The target is an NlpC/P60 family protein from Microvirga.

Target sequence: MPQDRLAYLNALGSLPWSQENTCWHFVQRVRRDLFGVDDLPTIAPDLVSHPERRKAIFDSHSARSDWIEVKTPQDGDLAIMTKAHDLHVGIWLLVGSRGLIWHSDIGHNLVSETIMEVTQLRRWKLTFYRHA

Starting antibody Fv, with its heavy chain (HC) and light chain (LC) each numbered sequentially: VH: DVQLQESGPSLVKPSQTLSLTCSVTGDRISSRSWSWIRKFPGNRLEYMGYVKRKGKANYNPSLKSRISITRDTSKNQYYLDLNSVTTEDTATYYCANLQFGYWGQGTLVTVSA VL: DIVLTQSPATLSVTPGNSVSLSCRASQSDEANHHWYQQKSHESPRLLIKYLLLRLSGIPSRFRGRGRGTRFRLSINSVETEDFGMYFCQQEDYYPHTFGGGTKLEIK

Co-folded model of the target and the binder:
Amino acid sequence: MPQDRLAYLNALGSLPWSQENTCWHFVQRVRRDLFGVDDLPTIAPDLVSHPERRKAIFDSHSARSDWIEVKTPQDGDLAIMTKAHDLHVGIWLLVGSRGLIWHSDIGHNLVSETIMEVTQLRRWKLTFYRHA
Amino acid sequence: DVQLQESGPSLVKPSQTLSLTCSVTGDRISSRSWSWIRKFPGNRLEYMGYVKRKGKANYNPSLKSRISITRDTSKNQYYLDLNSVTTEDTATYYCANLQFGYWGQGTLVTVSA
Amino acid sequence: DIVLTQSPATLSVTPGNSVSLSCRASQSDEANHHWYQQKSHESPRLLIKYLLLRLSGIPSRFRGRGRGTRFRLSINSVETEDFGMYFCQQEDYYPHTFGGGTKLEIK
């Protein structure tokens, strides 16, 4: 794996989206590879087709209490994007001096977006979480 | 380029502590997590544990009572201590960063009376 | 612990032919599978990460595949430099585990 962060993100993001390579897998792998931590559990990949379950599983998971909601994101924080029952996960990453929400979306290899793009253009409710 | 180099004794007597050092160049150990892996005679690999970026270690439960992984960021080194060794601990020991695929050359440690 | 069973234990091939190495996991739904090569007197070399991601500098003749409990490493048109040991690894469940290896040797 390349150590340059942008090269790393491009390499990891070149993986095709699948049940074995979801938005959750992307964030889990980035936290392992760039931050040296293994603090996101592996979840069942079939939740991709059942968005109505994702938010409930996130809210009730035993590891949930290890994560603290924060107002201002820092490098490595989770970006949780919700609509009704749907939940999509990304990660706030600094590339150079610029922080963006990086996530793997259906139909795309890798997407990086501003808070404004997520909240105003895509209309997600956005919440940031930091590991305690 | 990141390089890892194991150092320590090649022969340890049963019941003693096996102590190894991994010296890292080309990266700061405080920026990554770092692992110890061993390869037994017969080519079986065992993941022993790792030290996180912030200094906390996680261990293979099979070794938890005997293993300690620590580091010294000022020397850019991390360490393996394996207590109460037996002949079954004879193996080639590797230090590694598994996330990016960097491995030391390995050091054979023989546990023998 | 997750057991990774690699087969065959030894695979003999004439250079130029293609081979497929098998790794089977004791539990399903593993996505964090990796492949290593280890030649005599060398350290393990990471070839493929996350089932499919070939690392920089790894020849395109190496390809990973897998889903569920069944994972494979393909080597198209084996070259003499490819002989050695191959290990699979999982990082979905702690402790992380390795397969027992497949020796790729000249026929």
């Amino acid at each position: 794996m390349p150590q340059d962060r942008l090269a790393y993100l491009n390499a990891l993001g070149s993986l095709p989206w699948s049940q074995e390579n979801t938005c959750w897998h992307f964030v889990q792998r980035v936290r392992r590879d760039l931050f040296g931590v293994d603090d996101l559990p592996t979840i069942a990949p079939d939740l991709v087709s059942h968005p109505e379950r994702r938010k409930a599983i996130f809210d009730s998971h035993s590891a949930r209490s290890d994560w603290i909601e924060v107002k201002t994101p820092q490098d490595g924080d989770l970006a949780i994007m919700t609509k009704a029952h749907d939940l999509h996960v990304g990660i706030w990453l600094l590339v150079g001096s610029r922080g963006l929400i990086w996530h793997s979306d259906i139909g795309h290899n890798l997407v990086s977006e501003t808070i404004m793009e997520v909240t105003q253009l895509r209309r997600w409710k956005l919440t940031f979480y930091r590991h305690a | 380029d990141v390089q890892l180099q194991e150092s320590g004794p090649s022969l340890v007597k049963p019941s003693q502590t096996l102590s190894l050092t991994c010296s890292v160049t080309g990266d700061r150990i405080s920026s990554r997590s770092w692992s110890w892996i061993r390869k037994f005679p017969g080519n079986r690999l065992e993941y022993m544990g790792y030290v996180k970026r912030k200094g906390k270690a996680n261990y293979n439960p099979s070794l938890k009572s005997r293993i300690s992984i620590t580091r010294d960021t000022s020397k850019n080194q991390y360490y393996l201590d394996l207590n109460s060794v037996t002949t079954e601990d004879t193996a080639t020991y590797y230090c590694a960063n598994l996330q990016f695929g960097y491995w030391g050359q390995g050091t054979l440690v023989t546990v023998s009376a | 612990d997750i057991v990774l069973t690699q087969s065959p234990a030894t695979l003999s091939v004439t250079p130029g032919n293609s081979v497929s190495l098998s790794c089977r996991a004791s539990q399903s739904d593993e996505a964090n599978h990796h492949w290593y090569q280890q030649k005599s007197h060398e350290s393990p070399r990471l070839l493929i990460k996350y089932l499919l991601l070939r690392l920089s500098g790894i020849p395109s003749r190496f390809r990973g595949r897998g889903r569920g409990t069944r994972f494979r490493l393909s080597i198209n048109s084996v070259e003499t430099e490819d002989f050695g040991m191959y290990f699979c690894q999982q990082e979905d469940y702690y402790p992380h585990t390795f397969g027992g290896g497949t020796k790729l040797e000249i026929k």

Every structure and binding outcome here comes from prediction, not measurement.

## Trial 1

HC D27S + LC A31V + LC K49S + LC L53I sharply decreases predicted affinity relative to the starting design, which remains the reference, meaning the best design so far. In it, LC K49 forms a salt bridge with target D33 and touches target M1, while LC L53 lies against target M1, A11 and L15. LC A31 contacts target E20 and R29, and HC D27 only grazes target Q3.

The variant cannot be placed reliably on the target, so its contacts are unknown. Losing the salt bridge is a plausible cost, since serine is short and uncharged, but the four mutations cannot be judged separately.

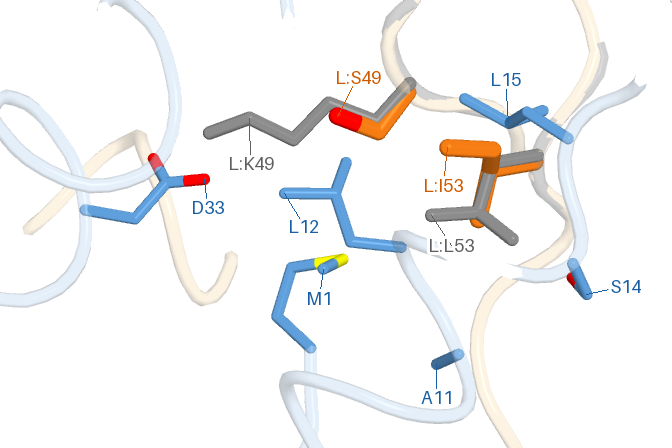
LC L53I and LC K49S laid onto the reference pose near target M1, A11, L15 and D33, with old side chains gray, new ones orange and target residues blue. Here and below, any dashes link polar atoms that lie close in one sampled model; the discussion ignores those that don't recur across predictions.

## Trial 2

With LC E30A, predicted affinity increases. Neither the glutamate nor the alanine makes a stable contact with the target, so direct contacts do not explain the gain. Removing a negative charge may help a loop that lies near target E20. The mutation is carried forward in the new reference.

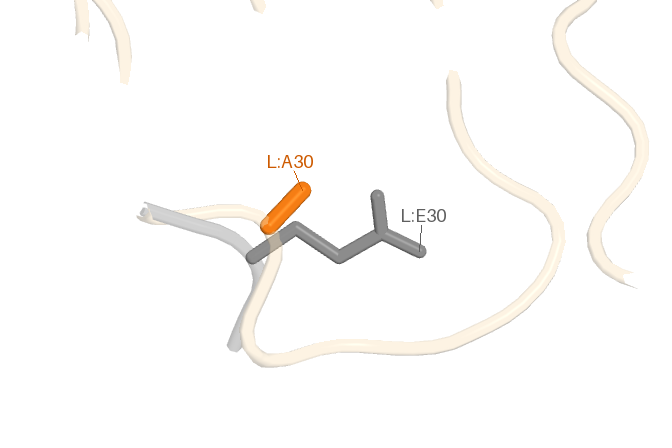
LC E30A, with no target residue close enough to be drawn.

## Trial 3

HC S33H + LC D92L brings a large decrease in predicted affinity, and the reference stays. HC S33 rests against target G36, and the backbone of LC D92 hydrogen-bonds to target T42. The variant yields no dependable model of the complex. Leucine could in principle keep a backbone bond, so the old contacts do not reveal whether one mutation or the pairing is responsible.

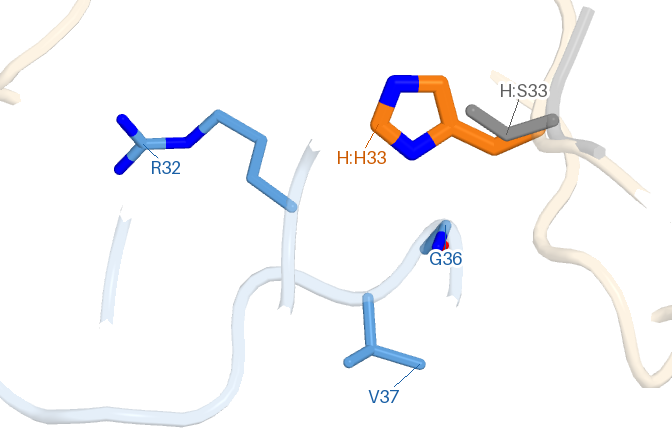
HC S33H beside target R32, G36 and V37.

## Trial 4

After HC R32D + LC L51A + LC L53T + LC L55E, predicted affinity decreases steeply, and the set is discarded. All three leucines belong to CDR-L2: LC L51 touches target E20, LC L53 covers target M1, A11, L12 and L15, and LC L55 meets target M1. HC R32 just brushes target Q3 and D33.

The variant's position is uncertain. Smaller or more polar side chains probably cover the hydrophobic patch less well, and the added acids may be unwelcome near target D33.

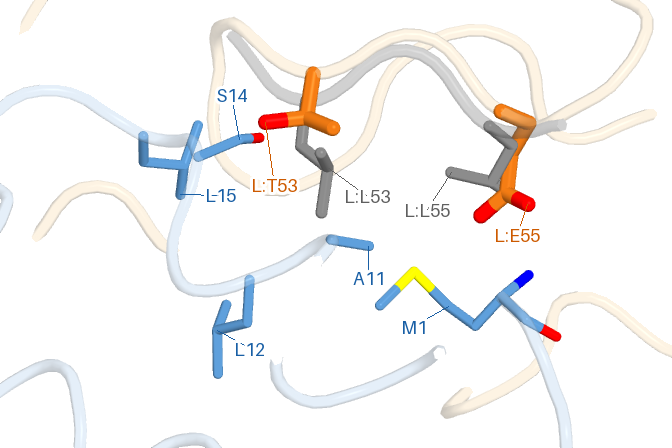
LC L53T and LC L55E laid onto the reference pose near target M1, A11, L12 and L15.

## Trial 5

LC N32I alone greatly decreases predicted affinity and is not kept. The asparagine, in CDR-L1, hydrogen-bonds to target Q28 and R29. Isoleucine has a branched, nonpolar side chain that cannot form such bonds, and no convincing binding mode emerges. This single mutation shows that the position matters, probably because of those polar contacts.

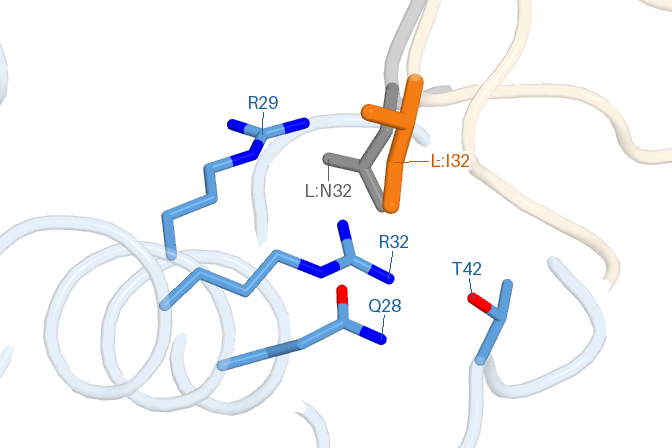
LC N32I laid onto the reference pose near target Q28, R29, R32 and T42.

## Trial 6

The combination HC K52Q + HC Q99L + LC D29L + LC N32Q strongly decreases predicted affinity, leaving the reference unchanged. Beforehand, HC K52 skims target G36, HC Q99 leans on target D33, LC D29 touches target P45, and LC N32 bonds to target Q28 and R29. The new contacts cannot be assigned.

Glutamine keeps the amide of LC N32 but extends it by one carbon, which could spoil the hydrogen-bond geometry. The three accompanying mutations leave that idea unproven.

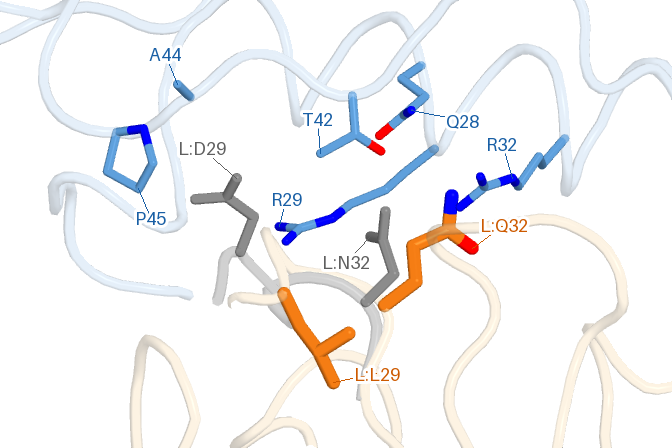
LC N32Q and LC D29L laid onto the reference pose near target Q28, R29, T42 and P45.

## Trial 7

LC Y50Q causes a large decrease in predicted affinity and is dropped. This CDR-L2 tyrosine does two jobs, lying against target L12 and R29 while hydrogen-bonding to target D33. The variant has no trustworthy pose. Glutamine can also form hydrogen bonds, but it likely lacks the broad surface and reach that let tyrosine do both jobs.

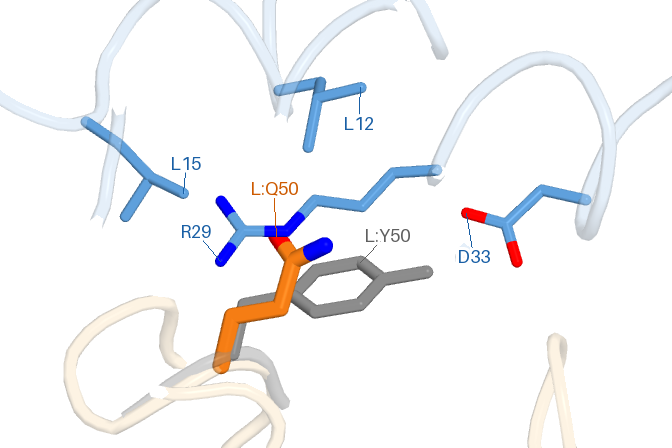
LC Y50Q laid onto the reference pose near target L12, L15, R29 and D33.

## Trial 8

When HC F100D + LC Y50W is introduced, predicted affinity decreases sharply, so neither is retained. HC F100, in CDR-H3, sits against target M1, P2 and D33. With no reliable structure for the variant, two explanations are plausible. Aspartate replaces a hydrophobic ring with a negative charge near target D33. Tryptophan keeps LC position 50 aromatic, but is bulkier and lacks the hydroxyl suited to bonding with that same aspartate.

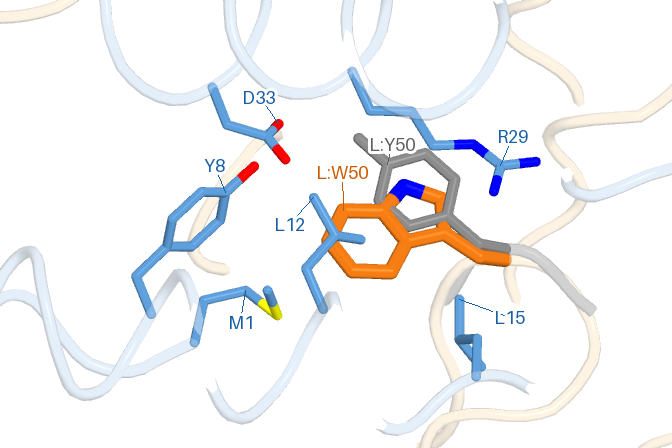
LC Y50W laid onto the reference pose near target Y8, L12, R29 and D33.

## Trial 9

HC Y50L + HC Q99D + HC F100H + LC L52F decreases predicted affinity by a wide margin, and the reference holds. There, HC Y50 lightly touches target G36 and D38, LC L52 rests on target P16, and both HC Q99 and HC F100 contact target D33.

How the variant would sit is unclear. An aspartate at HC position 99 may repel target D33, and histidine offers target M1 and P2 a more polar ring, though the other mutations could also contribute.

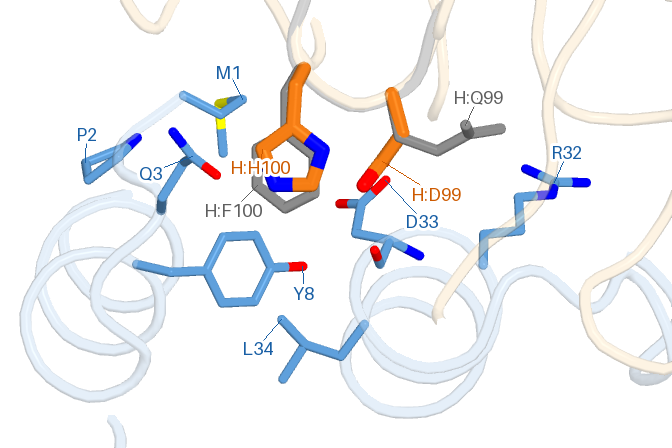
HC F100H and HC Q99D laid onto the reference pose near target M1, P2, R32 and D33.

## Trial 10

With HC R32G + HC F100M + HC Y102I + LC L53K, predicted affinity decreases greatly, and the variant is set aside. In the reference, HC Y102 hydrogen-bonds to target Q3, HC F100 and LC L53 both touch target M1, and HC R32 makes only glancing contact.

No new pose is well supported. Isoleucine cannot replace the tyrosine's hydroxyl, and lysine would bring a charge to the nonpolar patch around target L12 and L15. Either could hurt, as could losing the phenylalanine ring.

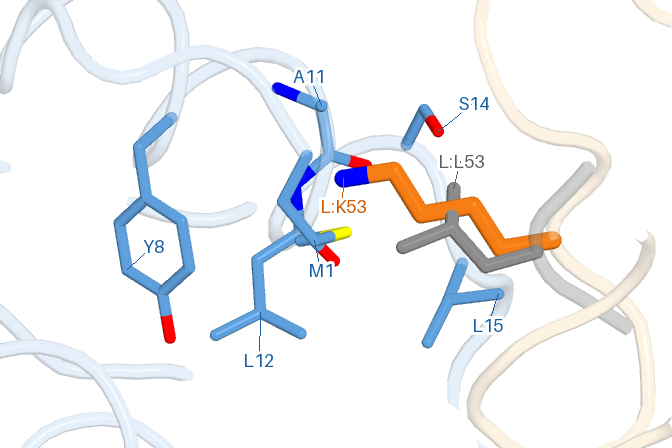
LC L53K laid onto the reference pose near target M1, A11, L12 and L15.

## Trial 11

HC F100E + LC K49R + LC Y50S + LC L51K produces a steep decrease in predicted affinity and is not carried forward. In the reference, LC K49 touches target M1, LC L51 touches target E20, and the rings of HC F100 and LC Y50 both border target D33. The variant, which cannot be positioned with confidence, loses both rings and adds an acid near that aspartate. This fits trials 7 and 8 without isolating a cause.

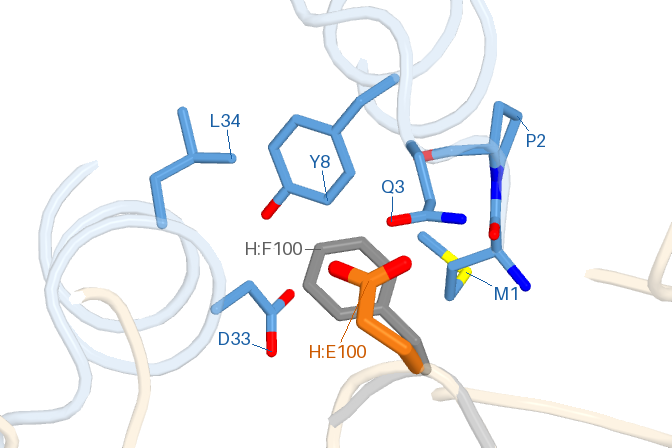
HC F100E laid onto the reference pose near target M1, P2, D33 and L34.

## Trial 12

For HC R53I + LC N32Q + LC K49F + LC E91Y, predicted affinity decreases strongly, and the reference stands. HC R53 lies against target F35, LC K49 meets target M1, and the backbone of LC E91 hydrogen-bonds to target R32. The variant's contacts are unresolved. Disturbing the bonds from LC N32 to target Q28 and R29 is again a possible cause, although LC N32Q has not been tested alone.

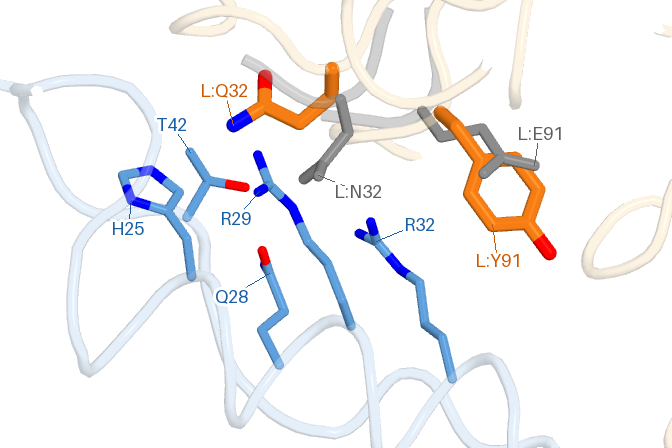
LC N32Q and LC E91Y laid onto the reference pose near target H25, Q28, R29 and R32.

## Trial 13

HC S33L + LC D29S increases predicted affinity, and the variant becomes the reference. Where serine at HC position 33 touches only target G36, leucine reaches target R32 and V37 as well. Nearby, HC R32 gains a hydrogen bond to the backbone of target D33, and HC Y50 now lies against and hydrogen-bonds to target D38.

LC S29 gives up the aspartate's contact with target P45, and LC L55 leaves target M1. The fuller heavy-chain contact plausibly outweighs these losses, although removing another acid from CDR-L1 may also help.

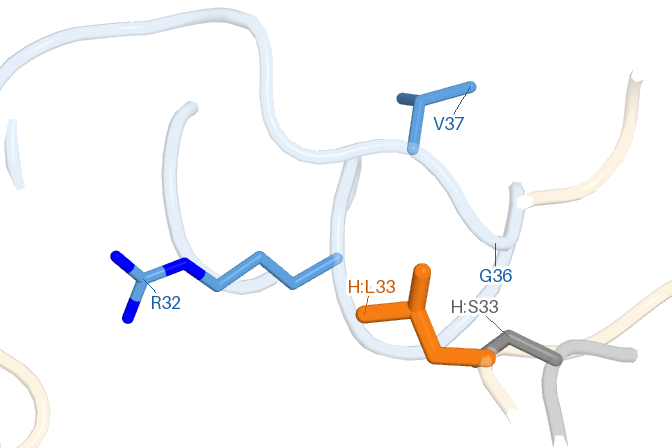
HC S33L beside target R32, G36 and V37.

## Trial 14

With HC L33H + HC N97Q + LC A30N + LC A31G, predicted affinity increases, and all four mutations are kept. The pose shifts. HC H33 loses the leucine's contact with target R32 but lies against target V37 and D38, bonds to the backbone of D38, and pairs backbone to backbone with target G36. HC Q97 hydrogen-bonds to the backbone of target G36, whereas the shorter asparagine has no stable contact.

LC A30, which touches target E20 in the outgoing reference, gives way to an asparagine that meets target T42 and hydrogen-bonds to target H25 and the backbone of target I43. LC G31 loses the alanine's contacts with target E20 and H25 but keeps its backbone bond to target R29.

Elsewhere, HC R53 gains a salt bridge with target D39, HC R32 moves its hydrogen bond from the backbone of target D33 to that of F35, and HC Y50 releases target D38. The new polar network likely explains the gain, with no single mutation isolated. Histidine at HC position 33 also appears in trial 3, so a residue from a losing combination can belong to a winning one.

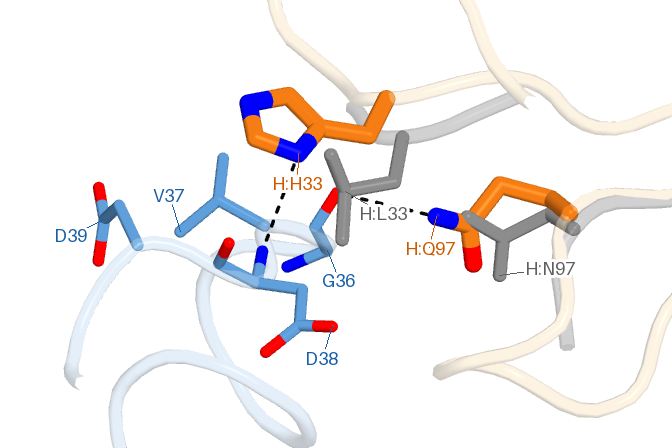
HC L33H and HC N97Q near target G36, V37, D38 and D39, with the old binder laid onto the new pose.

## The resulting design

The trial 14 variant is the best overall, with far higher predicted affinity than the start. It carries HC S33H + HC N97Q + LC D29S + LC E30N + LC A31G.

Final sequence: VH: DVQLQESGPSLVKPSQTLSLTCSVTGDRISSRHWSWIRKFPGNRLEYMGYVKRKGKANYNPSLKSRISITRDTSKNQYYLDLNSVTTEDTATYYCAQLQFGYWGQGTLVTVSA VL: DIVLTQSPATLSVTPGNSVSLSCRASQSSNGNHHWYQQKSHESPRLLIKYLLLRLSGIPSRFRGRGRGTRFRLSINSVETEDFGMYFCQQEDYYPHTFGGGTKLEIK

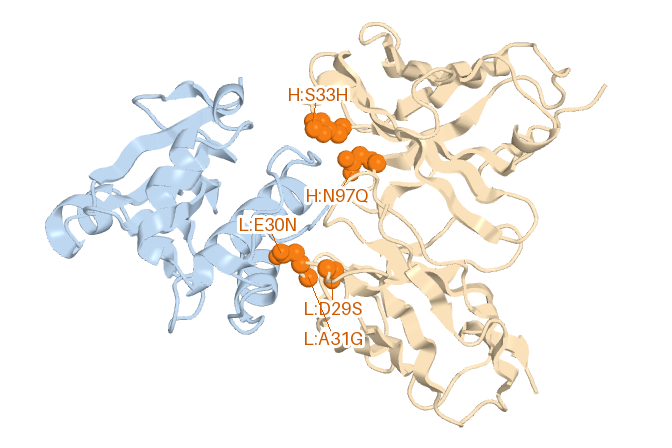
The whole final complex, with the target pale blue, the binder pale orange and side chains that differ from the start as orange spheres.

The predictions favor keeping LC N32, a short amide that bonds to target Q28 and R29, and LC Y50, a hydroxyl-bearing ring that spans target L12, R29 and D33. These have the clearest support, from single mutations. Combined mutations also suggest keeping hydrophobic side chains at HC F100 and LC L53, facing the target's M1 and A11 region, and a positive LC K49 beside target D33.

The best modelled interface adds polar side chains that reach the target's backbone: HC H33 and HC Q97 along target G36 to D38, and LC N30 at target I43. It also pairs HC R53 with target D39 and has a small residue at LC position 31.

The predictions lean toward neutral rather than acidic residues at LC positions 29 and 30. They disfavor designs that put acids at HC positions 99 or 100, make LC position 53 polar or charged, or replace LC N32 or LC Y50.